# Mutating a nanobody against RsfS

Our target was the bacterial ribosomal silencing factor RsfS: MEGAILARRIVDLLADRQAEDILLLDIGKVTLFADYFVIASAETTRQMRALCDALDSELAKDGITPYGREGEPDSGWILLDLGDVIVHIFAPDERNFYDLEGLYRAATPVVRIQ

Our starting nanobody, numbered sequentially like the target, was: QVQLQESGGGLVQAGGSLRLSCAASGRIGSNFFMGWFRKAPGKEREFVAAIRLAIGRIYYADSVKGRFAFSRDNAKNTVYLQMNSLKPEDTAVYYCVAMSILVILFGIGGGSQYWGQGTQVTVSS

A model of the two together, with the target as the first chain:
């Protein structure tokens, strides 16, 4: 699946599961190592786990297995490595603290869903 | 705790070749990149080449693409950099690095990174 198509699929899946403040960034001009970030917020550890489980289940139906994963739901930041697409699910406090959007302000926003 | 040991640096004439090796002691996580940065006097540290360990994808800086070849020996926990068609501008201290995806993408202190002591490569005209 093409990186742009995969990134938009992830946005749709997260939106369907009511993740908050979903942002798709085109980062390909900013780094060599990936093309897109998908960033979303989850209010609780329970919601964060549910989102991760839903992504795993839905991506498996598409024949997609993540290359790796960093973090745990109770740490407030989960990174899901899909190769050209990197998915970030944050608790709100951790999202504000790490400020990936600020670090990658040269990147192009593609989609934003409040 | 990971320790990285470089070898293979030296003095070579322009157009020549060198092969760098980096052996890792200890376990490197699957979400790590392993590879090479270089530092020349008066310049900032520069990415050279790396492998994303989980997927085996190799990345090169534009300045070395086509001249340098990266390889990996998983059994020996060792990576190699074959440097061909060397130019005076390739002169630098070459550092072996192992960096978590968090460090290489974000530069934040929350991710693990390991650096070798560096090996000098000098390319004379």
């Amino acid at each position: 699946m093409e990186g742009a198509i995969l990134a938009r699929r992830i946005v749709d899946l997260l939106a369907d599961r009511q993740a908050e403040d979903i942002l798709l960034l085109d980062i390909g001009k900013v780094t060599l190592f990936a093309d897109y970030f998908v960033i979303a917020s989850a209010e609780t550890t329970r919601q964060m786990r549910a989102l991760c489980d839903a992504l795993d289940s839905e991506l498996a139906k598409d024949g997609i297995t993540p290359y790796g994963r960093e973090g745990e739901p109770d740490s407030g930041w989960i990174l899901l490595d899909l190769g050209d697409v990197i998915v970030h699910i944050f608790a709100p406090d951790e999202r504000n603290f790490y400020d990936l959007e600020g670090l990658y302000r040269a990147a192009t926003p593609v989609v934003r869903i409040q | 705790q990971v320790q990285l040991q470089e070898s293979g640096g030296g003095l070579v004439q322009a157009g020549g070749s060198l092969r760098l090796s980096c052996a890792a002691s200890g376990r490197i996580g699957s979400n790590f990149f392993m590879g090479w940065f270089r530092k020349a006097p008066g310049k900032e540290r520069e990415f050279v080449a790396a492998i994303r360990l989980a997927i085996g994808r190799i990345y090169y800086a534009d300045s070395v693409k086509g001249r340098f070849a990266f390889s990996r020996d998983n059994a020996k926990n060792t990576v190699y950099l074959q440097m061909n068609s060397l130019k005076p501008e390739d002169t630098a201290v070459y550092y072996c690095v192992a960096m978590s995806i968090l460090v290489i993408l974000f530069g934040i202190g929350g991710g693990s990174q390991y650096w070798g002591q560096g090996t000098q490569v000098t390319v004379s005209s």

All the structures and binding outcomes here were computed, not measured.

1. We begin with L102K+I104L in the binder's CDR3, which was predicted to favor binding. Leucine 102 had simply rested against target W77. Lysine kept that contact, reached target E70 and L79, and hydrogen-bonded to the W77 backbone, while its own backbone bonded to E70. Binder L104 only grazed target F33, where isoleucine had packed. Lysine's long stem and polar tip probably suited this mixed surface, although the mutations were not separated here. This design became the running best.

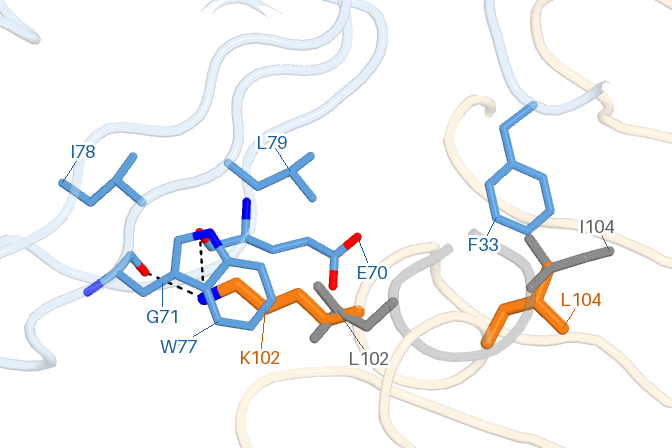
L102K+I104L near target F33, E70, W77 and L79, with old side chains gray, new ones orange and target residues blue. Dashes in these pictures mark polar contacts in a single prediction; some don't hold up in repeat predictions, and the text doesn't count them.

2. In the R52K+K102R variant, the predicted interaction was preserved, and the running best stood. In CDR2, K52 kept arginine's salt bridge to target D81 but lost its hydrogen bonds to the target backbone at F33 and G83. Binder R102 gained a salt bridge to target E70 and let go of L79. These gains and losses may have cancelled.

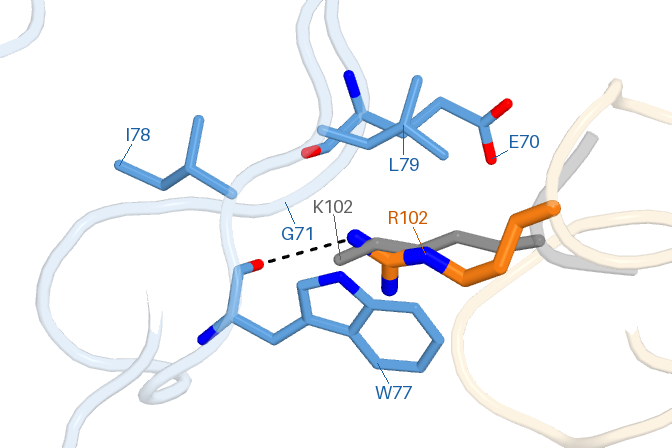
K102R beside target E70, W77 and L79.

3. The model suggested that A54W+Y59M, in CDR2, left affinity about where it was, so neither mutation was kept. Tryptophan lay against target Y67, as alanine had. Methionine lost tyrosine's hydrogen bond to the target L32 backbone but still covered L32 and F33, suggesting that nonpolar packing mattered more there than the bond.

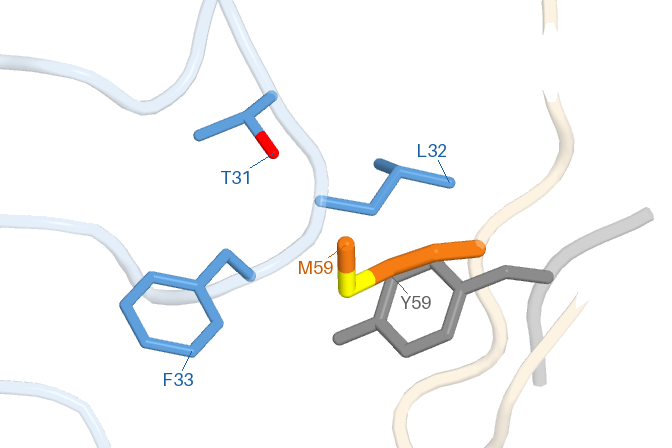
Y59M beside target T31, L32 and F33.

4. For R52T, the predicted change in binding was a large decrease, and the mutation was dropped. Arginine had paired with target D81 and bonded to the target backbone at F33 and G83. Threonine was presumably too short to replace it, and lacked the charge, but no reliable bound structure emerged to check this against.

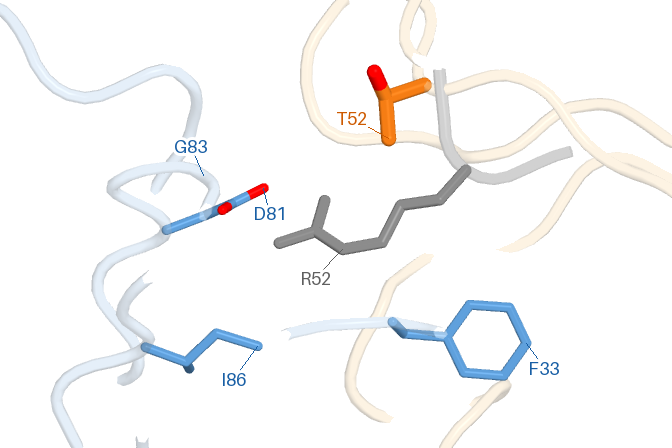
R52T with target F33, D81, G83 and I86.

5. L104F made the binder neither more nor less potent in the prediction. The new ring settled against target F33, which leucine had only brushed, but binder R52 lost its packing there. Contacts seemed to be redistributed for no net benefit, and leucine stayed.

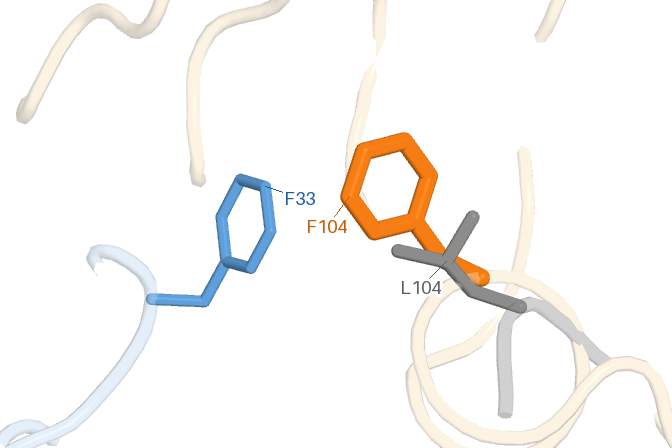
L104F beside target F33.

6. For R52S, the computed verdict was unfavorable. Serine made no lasting contact with the target, giving up the salt bridge to D81 and the bonds to the F33 and G83 backbone. Taken with the threonine and lysine designs, this suggested that binder position 52 needed a long, positive side chain. Arginine remained.

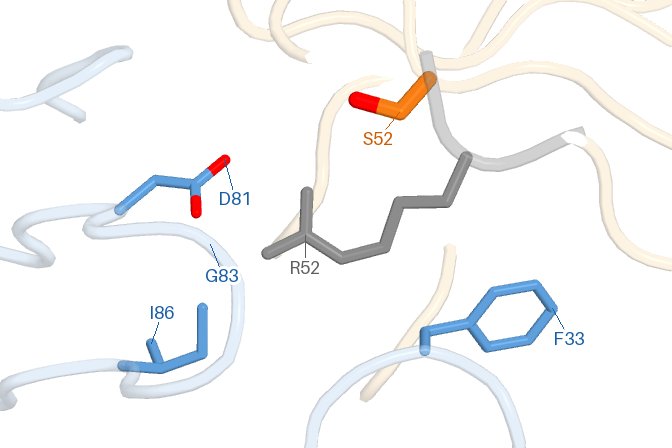
R52S with target F33, D81, G83 and I86.

7. L105F, in CDR3, was predicted to be favorable for binding. Leucine had touched target F33 and Y104. Phenylalanine nestled among target F33, A34, F37 and I86, with its backbone hydrogen-bonded to Y104, and the binder's framework residue F47 picked up target L32 and F33. The larger ring probably filled this hydrophobic patch more completely. This became the running best.

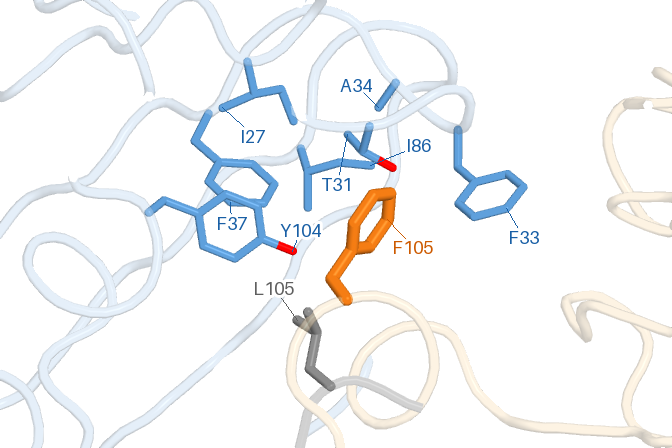
L105F among target F33, A34, F37, I86 and Y104.

8. In the I108P variant, the modelled interaction was strengthened, and the mutation was carried forward. Isoleucine had leaned on target W77 and Y98, whereas proline had no persistent partner. Binder F106 picked up target Y98 but left F37, H88 and L103. The contacts did not explain the gain; perhaps proline's restricted backbone steadied CDR3 in a useful shape.

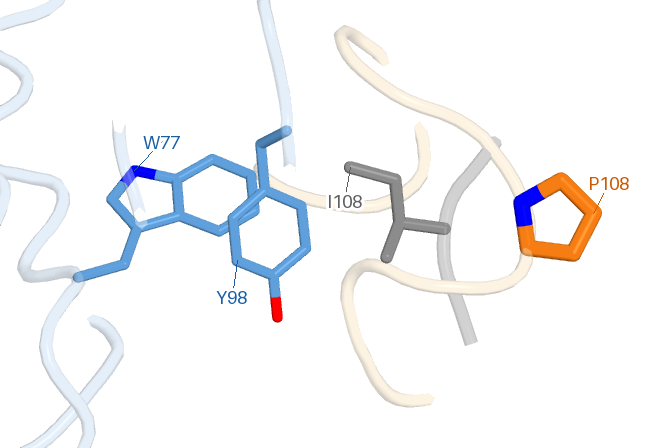
I108P with target W77 and Y98.

9. According to the model, F106Y left affinity essentially unchanged. Either ring lay against target W77, Y98 and L100, and the added hydroxyl found no hydrogen-bond partner. The shared aromatic ring apparently did the work, and the running best kept phenylalanine.

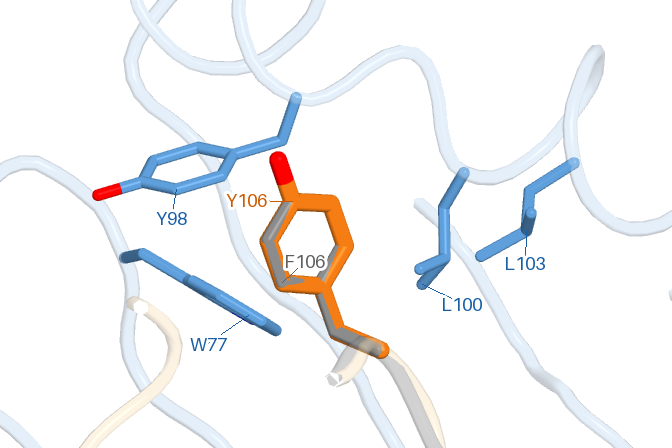
F106Y among target W77, Y98, L100 and L103.

10. With R57K, in CDR2, no appreciable change in binding was predicted. Lysine formed a salt bridge to target D84 just as arginine had, so a positive charge on a long, flexible side chain seemed sufficient. The running best stood.

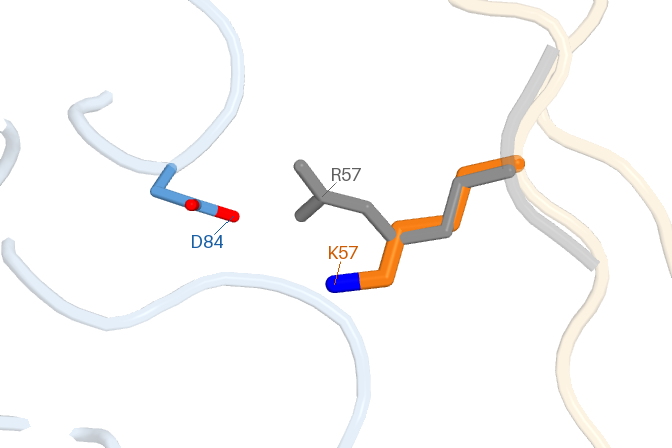
R57K beside target D84.

11. K102L+F106Y rendered the binder far less potent in the model and was discarded. Leucine still touched target E70 and W77, but the hydrogen bonds from position 102 and its contact with target L79 disappeared. Binder Y106 actually reached further, packing on target L79 and F90 and bonding to H88. Since F106Y alone had been neutral, losing the lysine was the likelier cause.

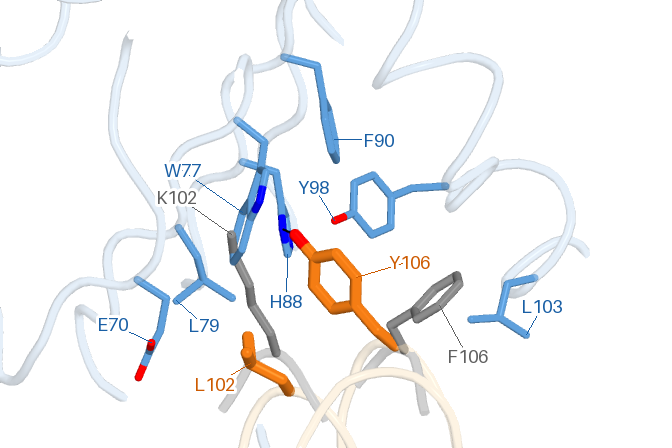
K102L+F106Y among target E70, W77, L79, H88, F90 and Y98.

12. Turning to F106W, the predicted verdict was neutral. Tryptophan retained phenylalanine's contacts with target W77, Y98 and L100, reached L103, and hydrogen-bonded to the Y98 backbone. There was apparently room for a bigger ring, but the added contacts brought no clear advantage, and the mutation was not kept.

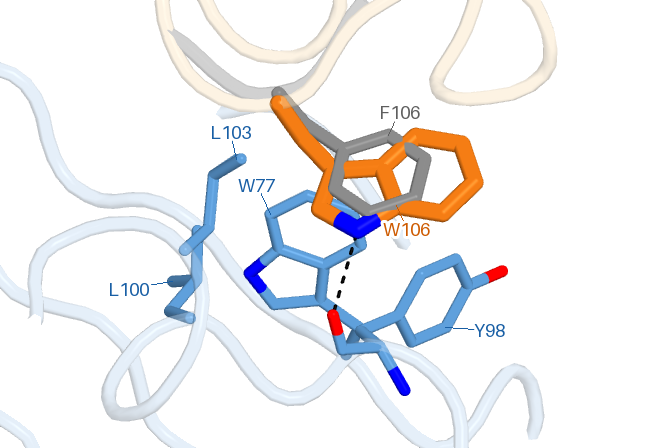
F106W among target W77, Y98, L100 and L103.

13. R57H+Y59R was predicted to be strongly unfavorable for binding and was set aside. Histidine, shorter and mostly uncharged, lost the salt bridge and scarcely reached target D84. Binder R59 kept tyrosine's packing on target L32 and F33 and bonded to the L32 backbone, but it brought a charge to a greasy surface. Either mutation, or both, could have been responsible.

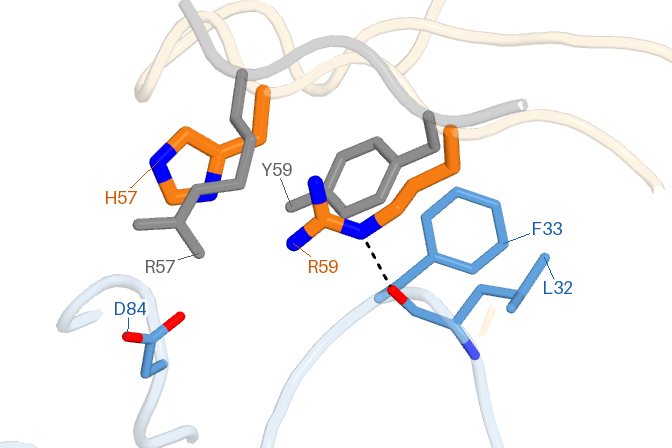
R57H+Y59R near target L32, F33 and D84.

14. In the I101L variant, the computed interaction held about steady. Both isomers touched target L79, and the backbone hydrogen bond to target E70 survived. Leucine also reached target D81, while binder N31 lost target Y67 and binder I55 lost target G83. Branching seemed to matter little at this CDR3 position, and isoleucine stayed.

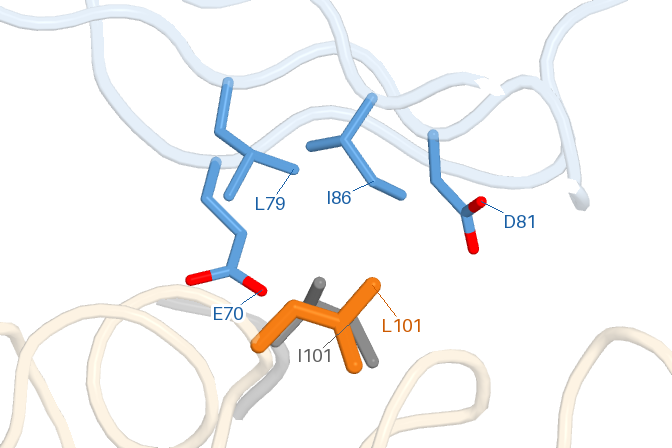
I101L among target E70, L79, D81 and I86.

15. The model put affinity far lower after F33Y+Y59F, so neither mutation was carried forward. The binder's own F33, in CDR1, had rested against the target's F33; as tyrosine, it held no stable contact. Binder F59 still covered target L32 and F33, while binder N31 lost its hydrogen bond to target D81. A poorly accommodated hydroxyl at binder position 33 was a plausible cause, but neither mutation was tested alone.

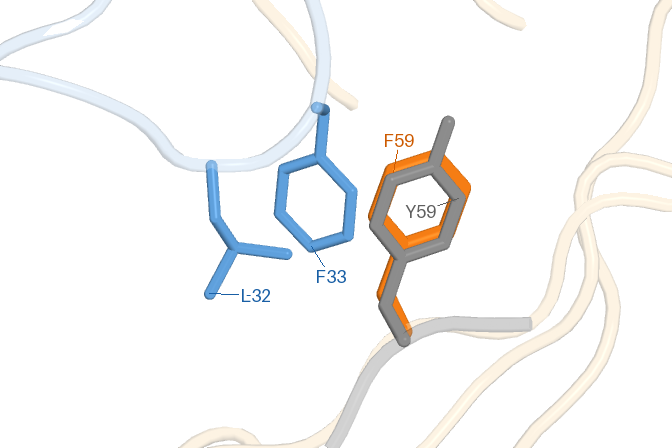
Y59F beside target L32 and F33.

16. For Y59K+I101L, the computed change in binding was a decrease, and the running best stood. Lysine kept tyrosine's contact with target F33 but lost L32, while binder L101 behaved as in design 14. Because I101L alone had been neutral, suspicion fell on Y59K, whose slender, charged side chain probably covered this nonpolar patch poorly.

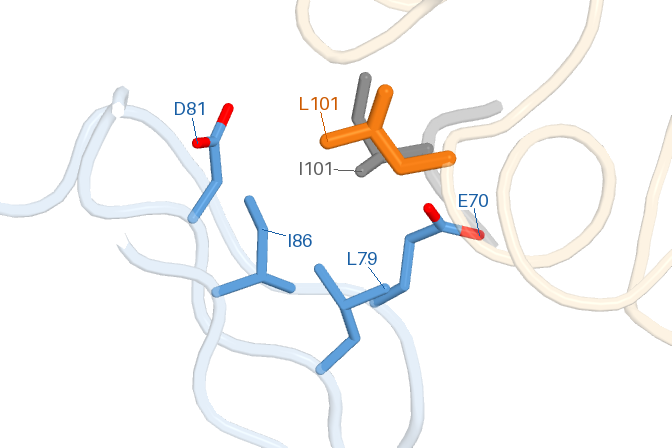
I101L with target E70, L79, D81 and I86.

17. F105L made the binder much less potent in the prediction, so phenylalanine stayed. Leucine touched target F33, W77 and Y104, but gave up A34, F37, I86 and the backbone hydrogen bond to Y104. Binder F47 also came away from target L32 and F33. This reversal of design 7 supported the idea that the ring filled the patch and helped seat the surrounding interface.

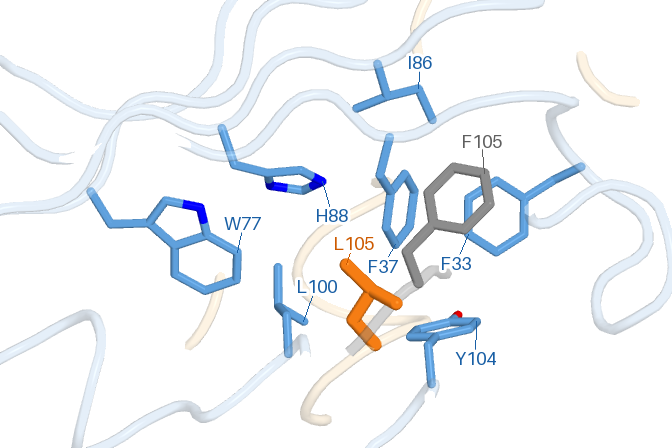
F105L among target F33, F37, W77, I86 and Y104.

That left design 8 as the overall best. It carried L102K+I104L+L105F+I108P and was predicted to bind far better than the starting nanobody, with a confidently modelled interface.

Its sequence was: QVQLQESGGGLVQAGGSLRLSCAASGRIGSNFFMGWFRKAPGKEREFVAAIRLAIGRIYYADSVKGRFAFSRDNAKNTVYLQMNSLKPEDTAVYYCVAMSIKVLFFGPGGGSQYWGQGTQVTVSS

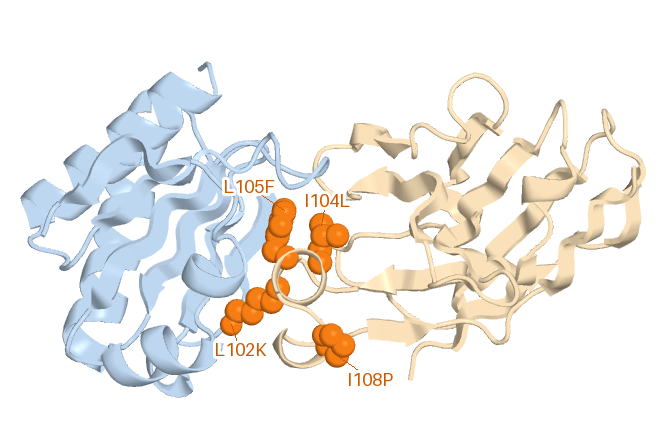
The whole final complex, with the target pale blue, the binder pale orange and side chains that differ from the start as orange spheres.

So what did RsfS want from a binder? In CDR3, the predictions favored phenylalanine at 105, against target F33, A34, F37 and I86, and a long, positive hydrogen-bond donor at 102, beside target E70 and W77. They also favored proline at 108, possibly for loop shape. Binder position 106 accepted phenylalanine, tyrosine or tryptophan, and 101 and 104 tolerated the hydrophobic swaps tried.

In CDR2, the predictions favored long, positive side chains at 52 and probably 57, facing target D81 and D84, and a sizeable uncharged one at 59, over target L32 and F33.

They argued against short polar residues at binder position 52 and leucine at 105. Leucine at 102, a positive charge at 59, histidine at 57 and tyrosine at 33 also looked best avoided, although that evidence came from paired mutations and was weakest for the last two.